# Side-chain swaps in a minibinder against a rubrerythrin domain protein

The target is a bacterial rubrerythrin diiron-binding domain-containing protein.

Target sequence: MFTLNDLFDIAIKMEENGRSVYLNALKQTHNREIESLVQWMADEEKRHKSWFQEQKGRLSAGSRDLDVMLPGVIKEMMGDNSLSLSELDFSKITTPVKMLETFIMFENDTILFYQFLEAFVESESVKDGLHEIIAEETAHVDKISEMIQSFKAAGEL

Starting binder sequence: MSEEEEKDEEDKELIKRLIRIIDELRKLREKIIRRLEELERRGDNSEHARYSKRFLAIVLIAIDALIEELERVIERYARRQ

Folding the sequences together gives this model.
């Protein structure tokens, strides 16, 4: 059986992976603008993880409505794939633009997953918090995109 | 309002909710398909692109399975009329 609680576990793992990816990138970059951006995103991912953990602690009363809706094989497939970004080897990413493009891909996947998760949320307060998180992830994409354009205009790859 | 009428109204509200969920899942399904097509058009063979394609394909499978299950639930409530 696959539940809303399982979806929140995946969301928590995605936030952990994202923060870990950003903190590892901090160790490998010497560009001050990238350092500031990455630190800001890592701090927001930490807040998002805490929010999902708090909502998960409150789910026991309301989660059963959809408990029987997903096949267990899908749960295994989603759980296995949620670790994919933590396995990325940033030592093979040789340019600031390529690093930033990797971040955009992660953020976009996260947004789509949270939009999927939103479909199952009944509580308006939980929906509002999730919408705020999605808006923050979208702001990450926008800021990263601006930085990519700035690097390309300066002839940096 | 009798208990039978109240239960009928609760069933109608549940069906409306399930229909709204299906509609949202279909919209998201279309977004995911467009993103998968874009990833294929780019020809990006990096590890993160492969992981993104796999993740999105799994979410797409989950969406299709959910829509099918929700439609079965709606049909079951319609037959109880």
């Amino acid at each position: 059986m696959f539940t809303l609680n399982d979806l929140f576990d995946i969301a928590i793992k995605m936030e952990e992976n994202g923060r870990s990816v950003y903190l590892n990138a901090l160790k490998q970059t010497h560009n001050r603008e990238i350092e500031s951006l990455v630190q800001w995103m890592a701090d927001e991912e930490k807040r998002h993880k805490s929010w999902f953990q708090e909502q998960k602690g409150r789910l026991s009363a309301g989660s059963r409505d959809l408990d029987v809706m997903l096949p267990g094989v899908i749960k295994e497939m989603m759980g296995d794939n949620s670790l994919s970004l933590s396995e990325l080897d940033f030592s093979k990413i040789t340019t600031p633009v390529k690093m930033l493009e990797t971040f955009i891909m992660f953020e976009n996947d996260t947004i789509l997953f949270y939009q999927f998760l939103e479909a199952f949320v009944e509580s308006e307060s939980v929906k509002d918090g999730l919408h705020e998180i999605i808006a923050e992830e979208t702001a990450h994409v926008d800021k990263i995109s601006e930085m990519i354009q700035s690097f390309k205009a300066a002839g940096e790859l | 309002m009798s208990e039978e009428e109240e239960k009928d109204e609760e069933d109608k509200e549940l069906i409306k909710r399930l229909i709204r969920i299906i509609d949202e899942l279909r919209k998201l399904r279309e977004k995911i398909i467009r993103r998968l097509e874009e990833l294929e058009r780019r020809g990006d063979n990096s590890e993160h692109a492969r992981y993104s394609k796999r993740f999105l394909a799994i979410v797409l499978i989950a969406i299709d399975a959910l829509i099918e299950e929700l439609e079965r639930v709606i049909e079951r409530y319609a037959r109880r009329q």

All structures and binding outcomes here are computed predictions, and none has been measured.

## p.Arg17Leu, p.Lys31Val and p.A​la62Tyr

In the binder's helix 1, Arg17 forms a salt bridge with target Glu122, and Lys31 grazes target Leu112 and Gln115. Ala62, in helix 2, lies near target Leu70, Ile74, Met78 and Phe116. With all three swapped, computed binding goes down sharply. No reliable bound arrangement emerges, so lost charge pairing and crowding by tyrosine are only possibilities.

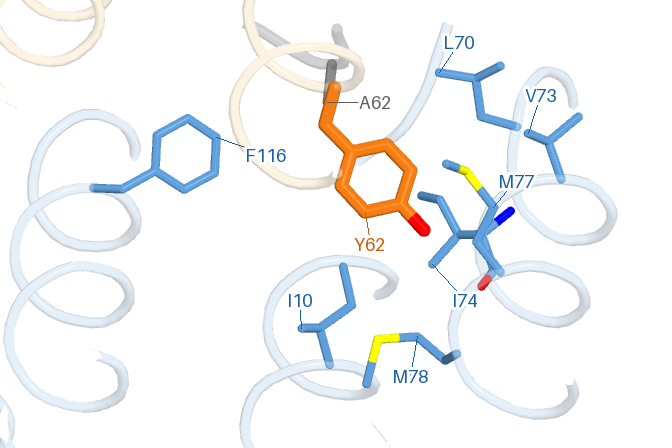
Binder p.Ala62Tyr near target Leu70, Ile74, Met78 and Phe116, with the old side chain gray, the new one orange and target residues blue. These views use one predicted model apiece and draw its polar contacts as dashes; the description keeps to bonds found in a majority of the models.

## p.Arg17Tyr, p.Ile21Trp and p.Arg35Phe

These helix 1 swaps replace both salt-bridging arginines, Arg17 (to target Glu122) and Arg35 (to target Asp109), along with Ile21, which brushes target Ala119. Computed binding goes down. Tyr17 finds no lasting partner, while Trp21 meets target Leu66 and Ala119, and Phe35 meets target Asn108 and Leu112. The added packing may not repay the lost charge pairs.

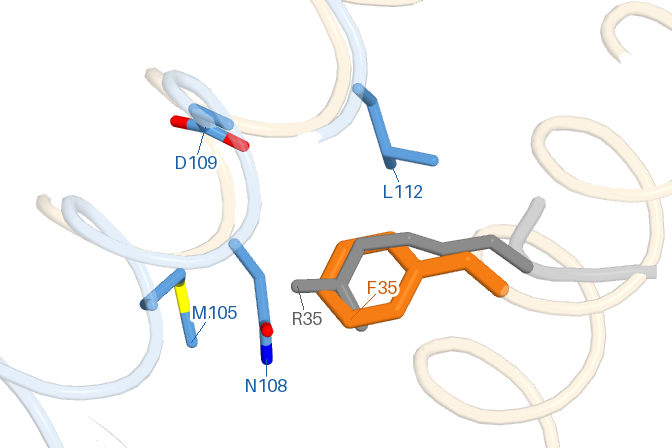
Binder p.Arg35Phe beside target Asn108, Asp109 and Leu112.

## p.Lys31Arg

Binder Lys31 only skims target Leu112 and Gln115. Arginine keeps the positive charge, yet computed binding goes down. Arg31 gains a hydrogen bond to target Gln115, so the contacts leave the drop unexplained.

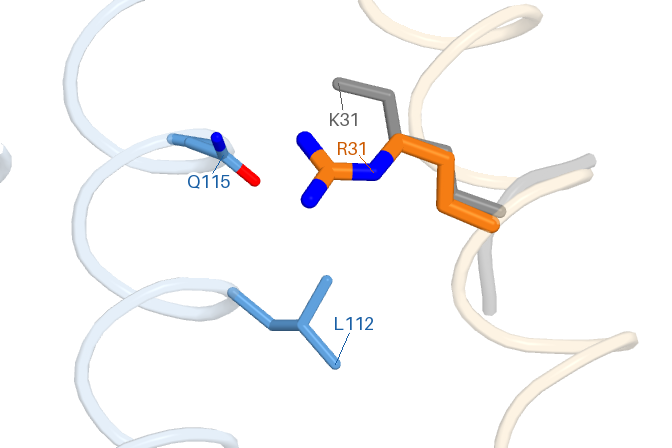
Binder p.Lys31Arg with target Leu112 and Gln115.

## p.His48Tyr

His48, in the binder's helix 2, rests against target Thr102 and Met105 and hydrogen-bonds to the threonine. With tyrosine here, computed binding goes up, and this design becomes the current lead. Tyr48 keeps that packing, adds target Leu85 and Phe106, and hydrogen-bonds to target Asp109 instead. The larger ring probably fills this mostly hydrophobic patch better.

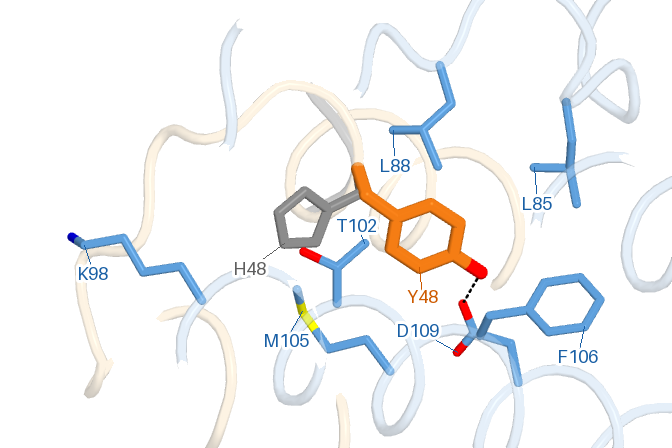
Binder p.His48Tyr among target Leu85, Thr102, Met105, Phe106 and Asp109.

## p.Asp44Gln, p.Leu56Phe and p.Val73Ala

Asp44, in the binder's loop, just reaches target Met105. In helix 2, Leu56 grazes target Asp109 and Leu112, and Val73 has no stable contact. Computed binding goes down steeply from the current lead. Positions 44 and 73 gain nothing, while Phe56 presses on target Asp109 and Leu112, and binder Phe55 loses Asp109. Crowding is plausible, but no swap is isolated.

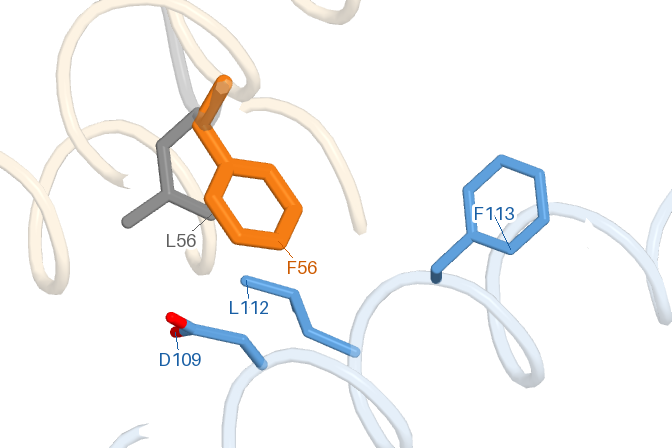
Binder p.Leu56Phe next to target Asp109, Leu112 and Phe113.

## p.Ser52Ala

Ser52, in the binder's helix 2, hydrogen-bonds to target Asp109. Removing its hydroxyl sends computed binding down. Ala52 hardly reaches the aspartate, and binder Tyr48 slips off target Leu85. A small hydrogen-bond donor seems well suited to this carboxylate.

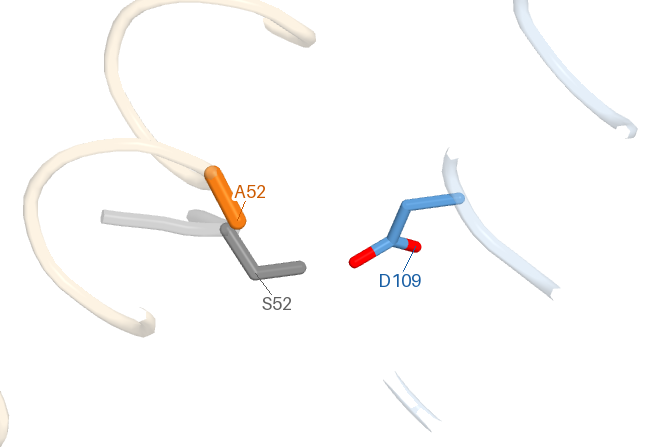
Binder p.Ser52Ala facing target Asp109.

## p.Glu24Asp, p.Tyr48Phe and p.Val73Leu

Binder Glu24, in helix 1, brushes target Ala119, Tyr48 fills its patch and bonds to target Asp109, and Val73 has no regular partner. Computed binding holds about level, and the current lead stays. Asp24 and Leu73 make no lasting contacts. Phe48 cannot form the hydrogen bond but packs against target Leu88, Phe90, Ile93, Thr102 and Phe106. The ring may matter more than the hydroxyl, though the accompanying swaps blur the comparison.

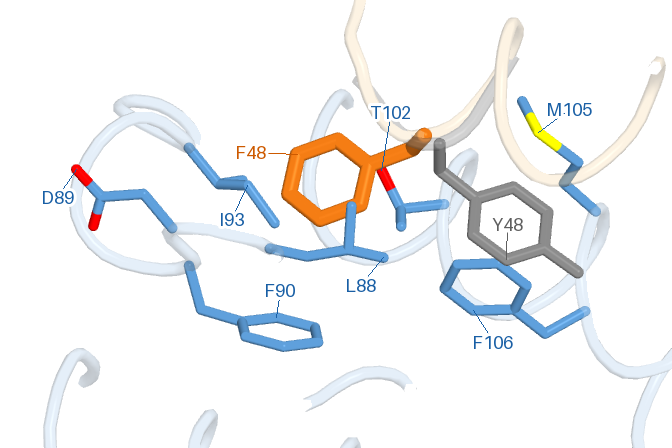
Binder p.Tyr48Phe among target Leu88, Phe90, Ile93, Thr102 and Phe106.

## p.Glu4Lys, p.Arg17Phe and p.Ser52Ala

Glu4, early in the binder's helix 1, has no steady partner, whereas Arg17 pairs with target Glu122 and Ser52 with target Asp109. Here computed binding goes down a long way. Lys4 stays unengaged, Phe17 touches Glu122 without a salt bridge, and Ala52 loses the hydrogen bond. The two polar losses may compound each other.

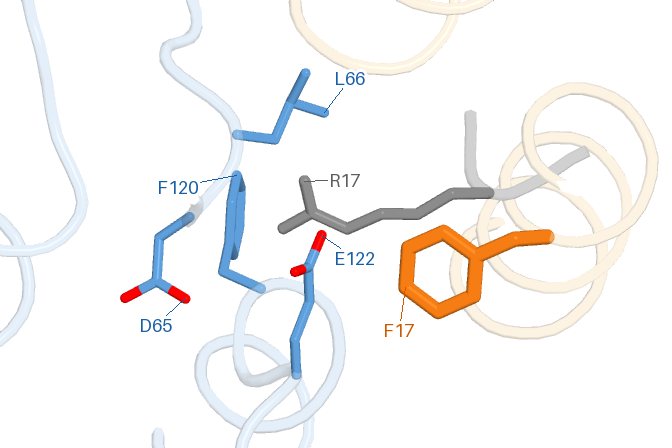
Binder p.Arg17Phe near target Asp65, Leu66, Phe120 and Glu122.

## p.Ile32Thr

Ile32, in the binder's helix 1, leans on target Leu112. Threonine leaves computed binding essentially unchanged and is not kept. Thr32 makes only glancing contact, while binder Arg35 moves from Leu112 toward target Asn108 and Asp109. Either the isoleucine contributes little or that shift compensates.

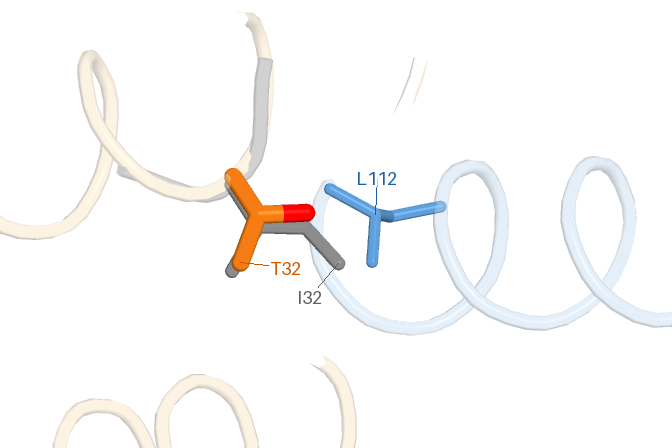
Binder p.Ile32Thr beside target Leu112.

## p.Arg17Phe

This design changes only binder Arg17, the salt-bridge partner of target Glu122. Computed binding goes down. Phe17 scarcely touches the glutamate, and binder Leu66 loses target Leu70. A neutral ring cannot complement an acidic side chain, which may also have contributed to the earlier drops with leucine and tyrosine here.

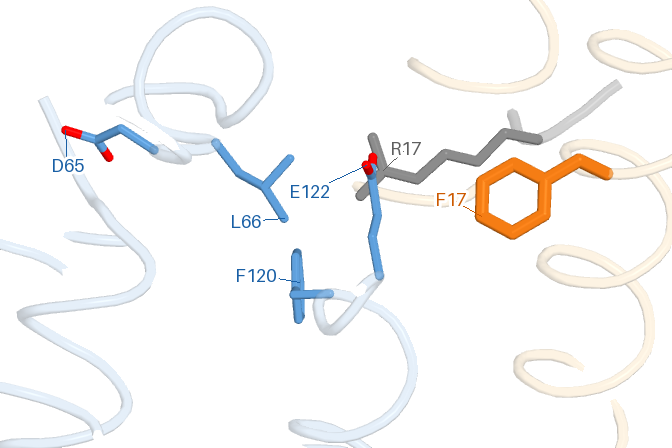
Binder p.Arg17Phe with target Asp65 and Glu122.

## p.Ser52Arg

Arginine replaces the binder serine that hydrogen-bonds to target Asp109. The result is a large drop in computed binding. Arg52 forms a salt bridge with Asp109 and packs against target Met105, but binder Tyr48 and Phe55 both lose their contacts with Asp109. The long side chain probably displaces its neighbors, so position 52 appears to need small size as well as polarity.

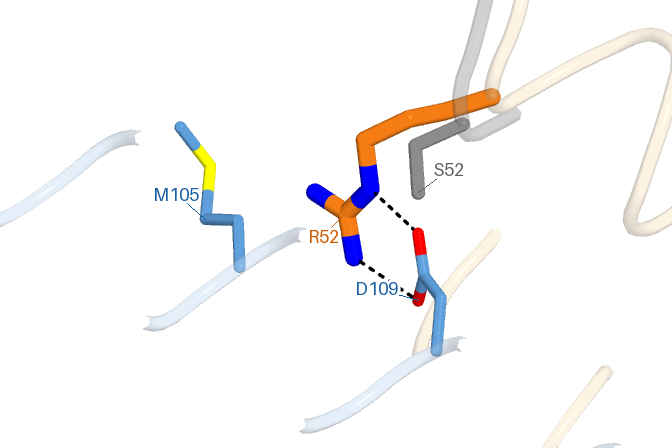
Binder p.Ser52Arg by target Met105 and Asp109.

## p.Glu24Phe, p.Phe55Ile and p.Leu66Ile

Binder Glu24 grazes target Ala119. In helix 2, Phe55 nestles against target Met14, Leu83, Asp109 and Phe113, and Leu66 against target Leu70, Phe116 and Phe120. Computed binding goes down heavily. Phe24 packs on target Gln115 and Ala119, and Ile66 keeps its partners and adds target Val68, but Ile55 retains only Leu83. An underfilled pocket at 55 is the likeliest cause, though it is not tested alone.

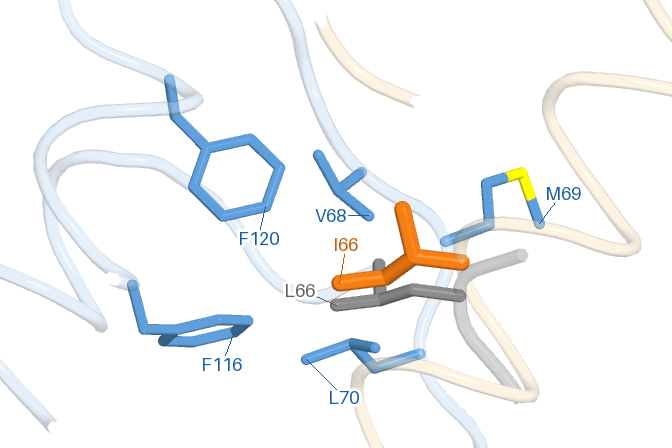
Binder p.Leu66Ile among target Val68, Leu70, Phe116 and Phe120.

## p.Ala49Lys

Ala49, in the binder's helix 2, lightly touches target Met105. Lysine takes computed binding down. Lys49 finds no stable partner, and the contacts offer little explanation beyond the loss of that faint touch.

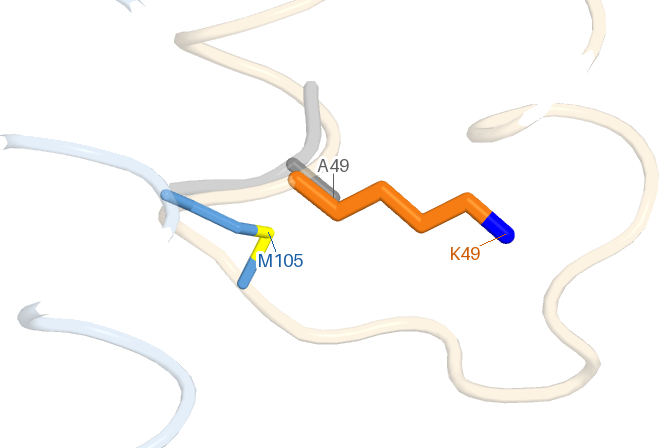
Binder p.Ala49Lys near target Met105.

## p.Ile21Glu, p.Tyr48His and p.Leu56Tyr

In the current lead, Ile21 packs against target Phe120, Tyr48 spans target Leu85, Thr102, Met105, Phe106 and Asp109, and Leu56 skims target Asp109 and Leu112. Computed binding goes far down. Glu21 leaves the interface, His48 loses Thr102 and Asp109, and Tyr56 packs on Asp109 and Leu112, hydrogen-bonding to the aspartate. Undoing the earlier gain at 48 probably contributes, as may placing a charge beside Phe120.

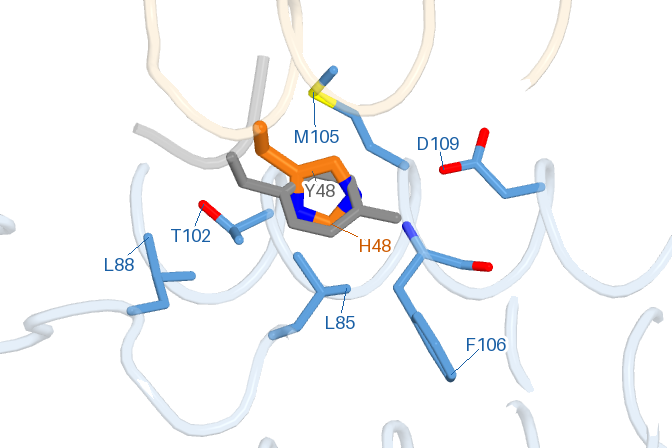
Binder p.Tyr48His with target Leu85, Thr102, Met105, Phe106 and Asp109.

## p.Ala49Trp, p.Phe55His and p.Ala65Tyr

All three sit in the binder's helix 2, where Ala49 brushes target Met105, Phe55 occupies the pocket by target Met14 and Phe113, and Ala65 grazes target Ile74. Computed binding goes down markedly. Trp49 adds no real contact, Tyr65 meets target Leu70 and Pro71, and His55 keeps only target Asp109. Again a large drop accompanies lost hydrophobic packing at 55, although the two bulky additions could share the blame.

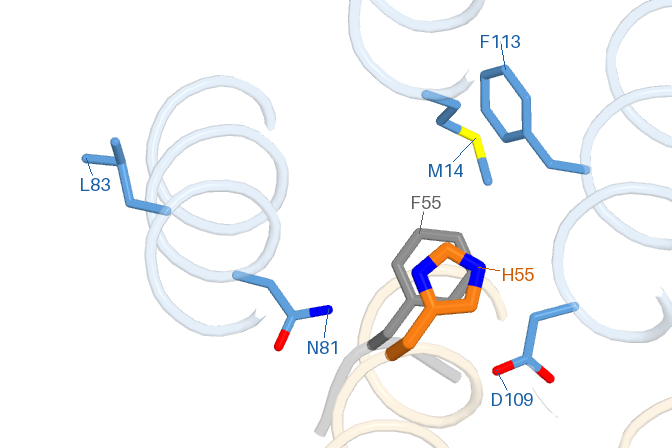
Binder p.Phe55His amid target Met14, Leu83, Asp109 and Phe113.

## p.Leu14Met

Leu14, in the binder's helix 1, has no consistent target contact. Computed binding stays about where it was, and the current lead remains. Met14 is equally unengaged, as one might expect of a conservative swap outside the interface.

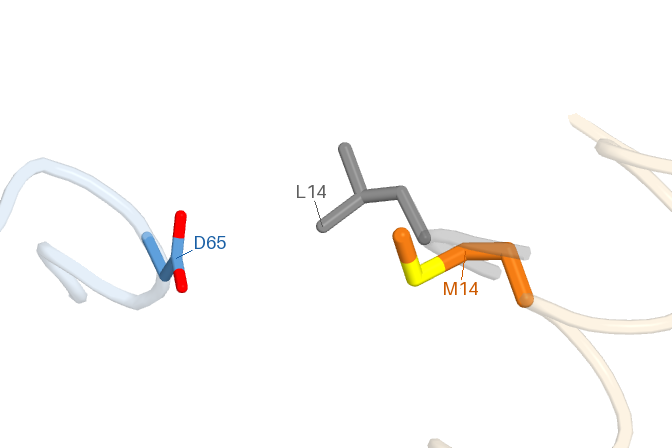
Binder p.Leu14Met near target Asp65.

## p.Glu24Thr, p.Leu28Val and p.Tyr51Lys

In the binder's helix 1, Glu24 skims target Ala119 and Leu28 packs against target Gln115 and Phe116. Tyr51, in helix 2, lies on target Leu83 and Leu85 and hydrogen-bonds to the Leu83 backbone. Computed binding goes up, and all three swaps are kept. Thr24 and binder Leu25 now pack on Ala119, Val28 keeps both partners, and Lys51 only grazes the target loop from Leu83 to Leu88. Smaller side chains may let helix 1 settle closer, and lysine may suit nearby target Glu87, but no swap can be credited individually.

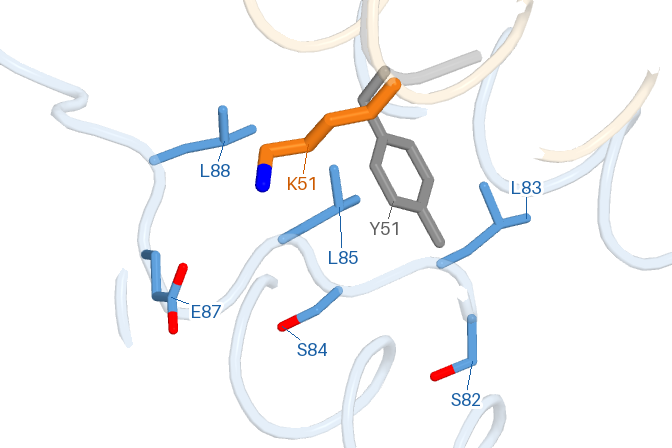
Binder p.Tyr51Lys beside target Leu83, Ser84, Glu87 and Leu88.

## The final design

This last design is the best overall, carrying p.Glu24Thr, p.Leu28Val, p.His48Tyr and p.Tyr51Lys. Its computed binding is far above the starting binder's, and its interface is predicted with confidence.

Final binder sequence: MSEEEEKDEEDKELIKRLIRIIDTLRKVREKIIRRLEELERRGDNSEYARKSKRFLAIVLIAIDALIEELERVIERYARRQ

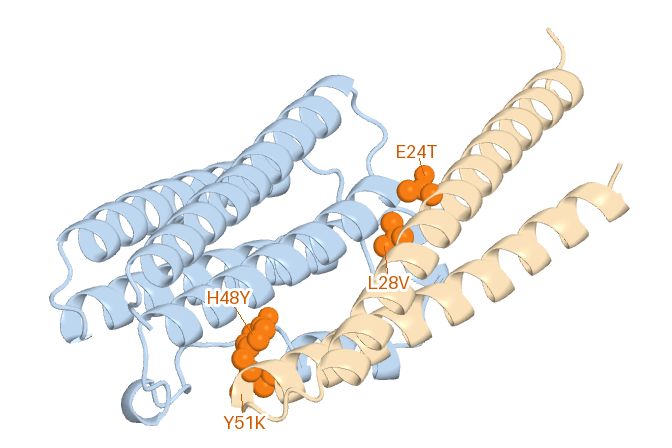
The final complex, with the target pale blue, the binder pale orange and the side chains that differ from the start as orange spheres.

## What the predictions favor for this target

The predictions favor a hydrophobic face with a few well-placed polar contacts. Binder position 48 prefers a large aromatic ring, such as tyrosine, against target Leu85, Thr102 and Phe106. Phe55 appears suited to the pocket by target Met14, Leu83 and Phe113, although it was only replaced alongside other swaps. Binder Ile21, Leu25, Val28, Val59, Ile63 and Leu66 cover the surface around target Phe116 and Phe120, and Ile58 meets target Met77 and Met78. Several of these were never varied.

The target's acidic residues call for specific partners. Binder Arg17 pairs with target Glu122 and, in the final design, Asp65. Target Asp109 takes a small hydroxyl from binder Ser52 and a salt bridge from Arg35. Positions 14 and 32 tolerate the modest changes tried.

The predictions argue against neutral replacements at binder position 17, alanine or arginine at 52, arginine at 31 and lysine at 49. With less certainty, they also disfavor smaller side chains at 55 and aromatic rings at 56 or 62. A new hydrogen bond or salt bridge does not guarantee better computed binding, so always check what its neighbors lose.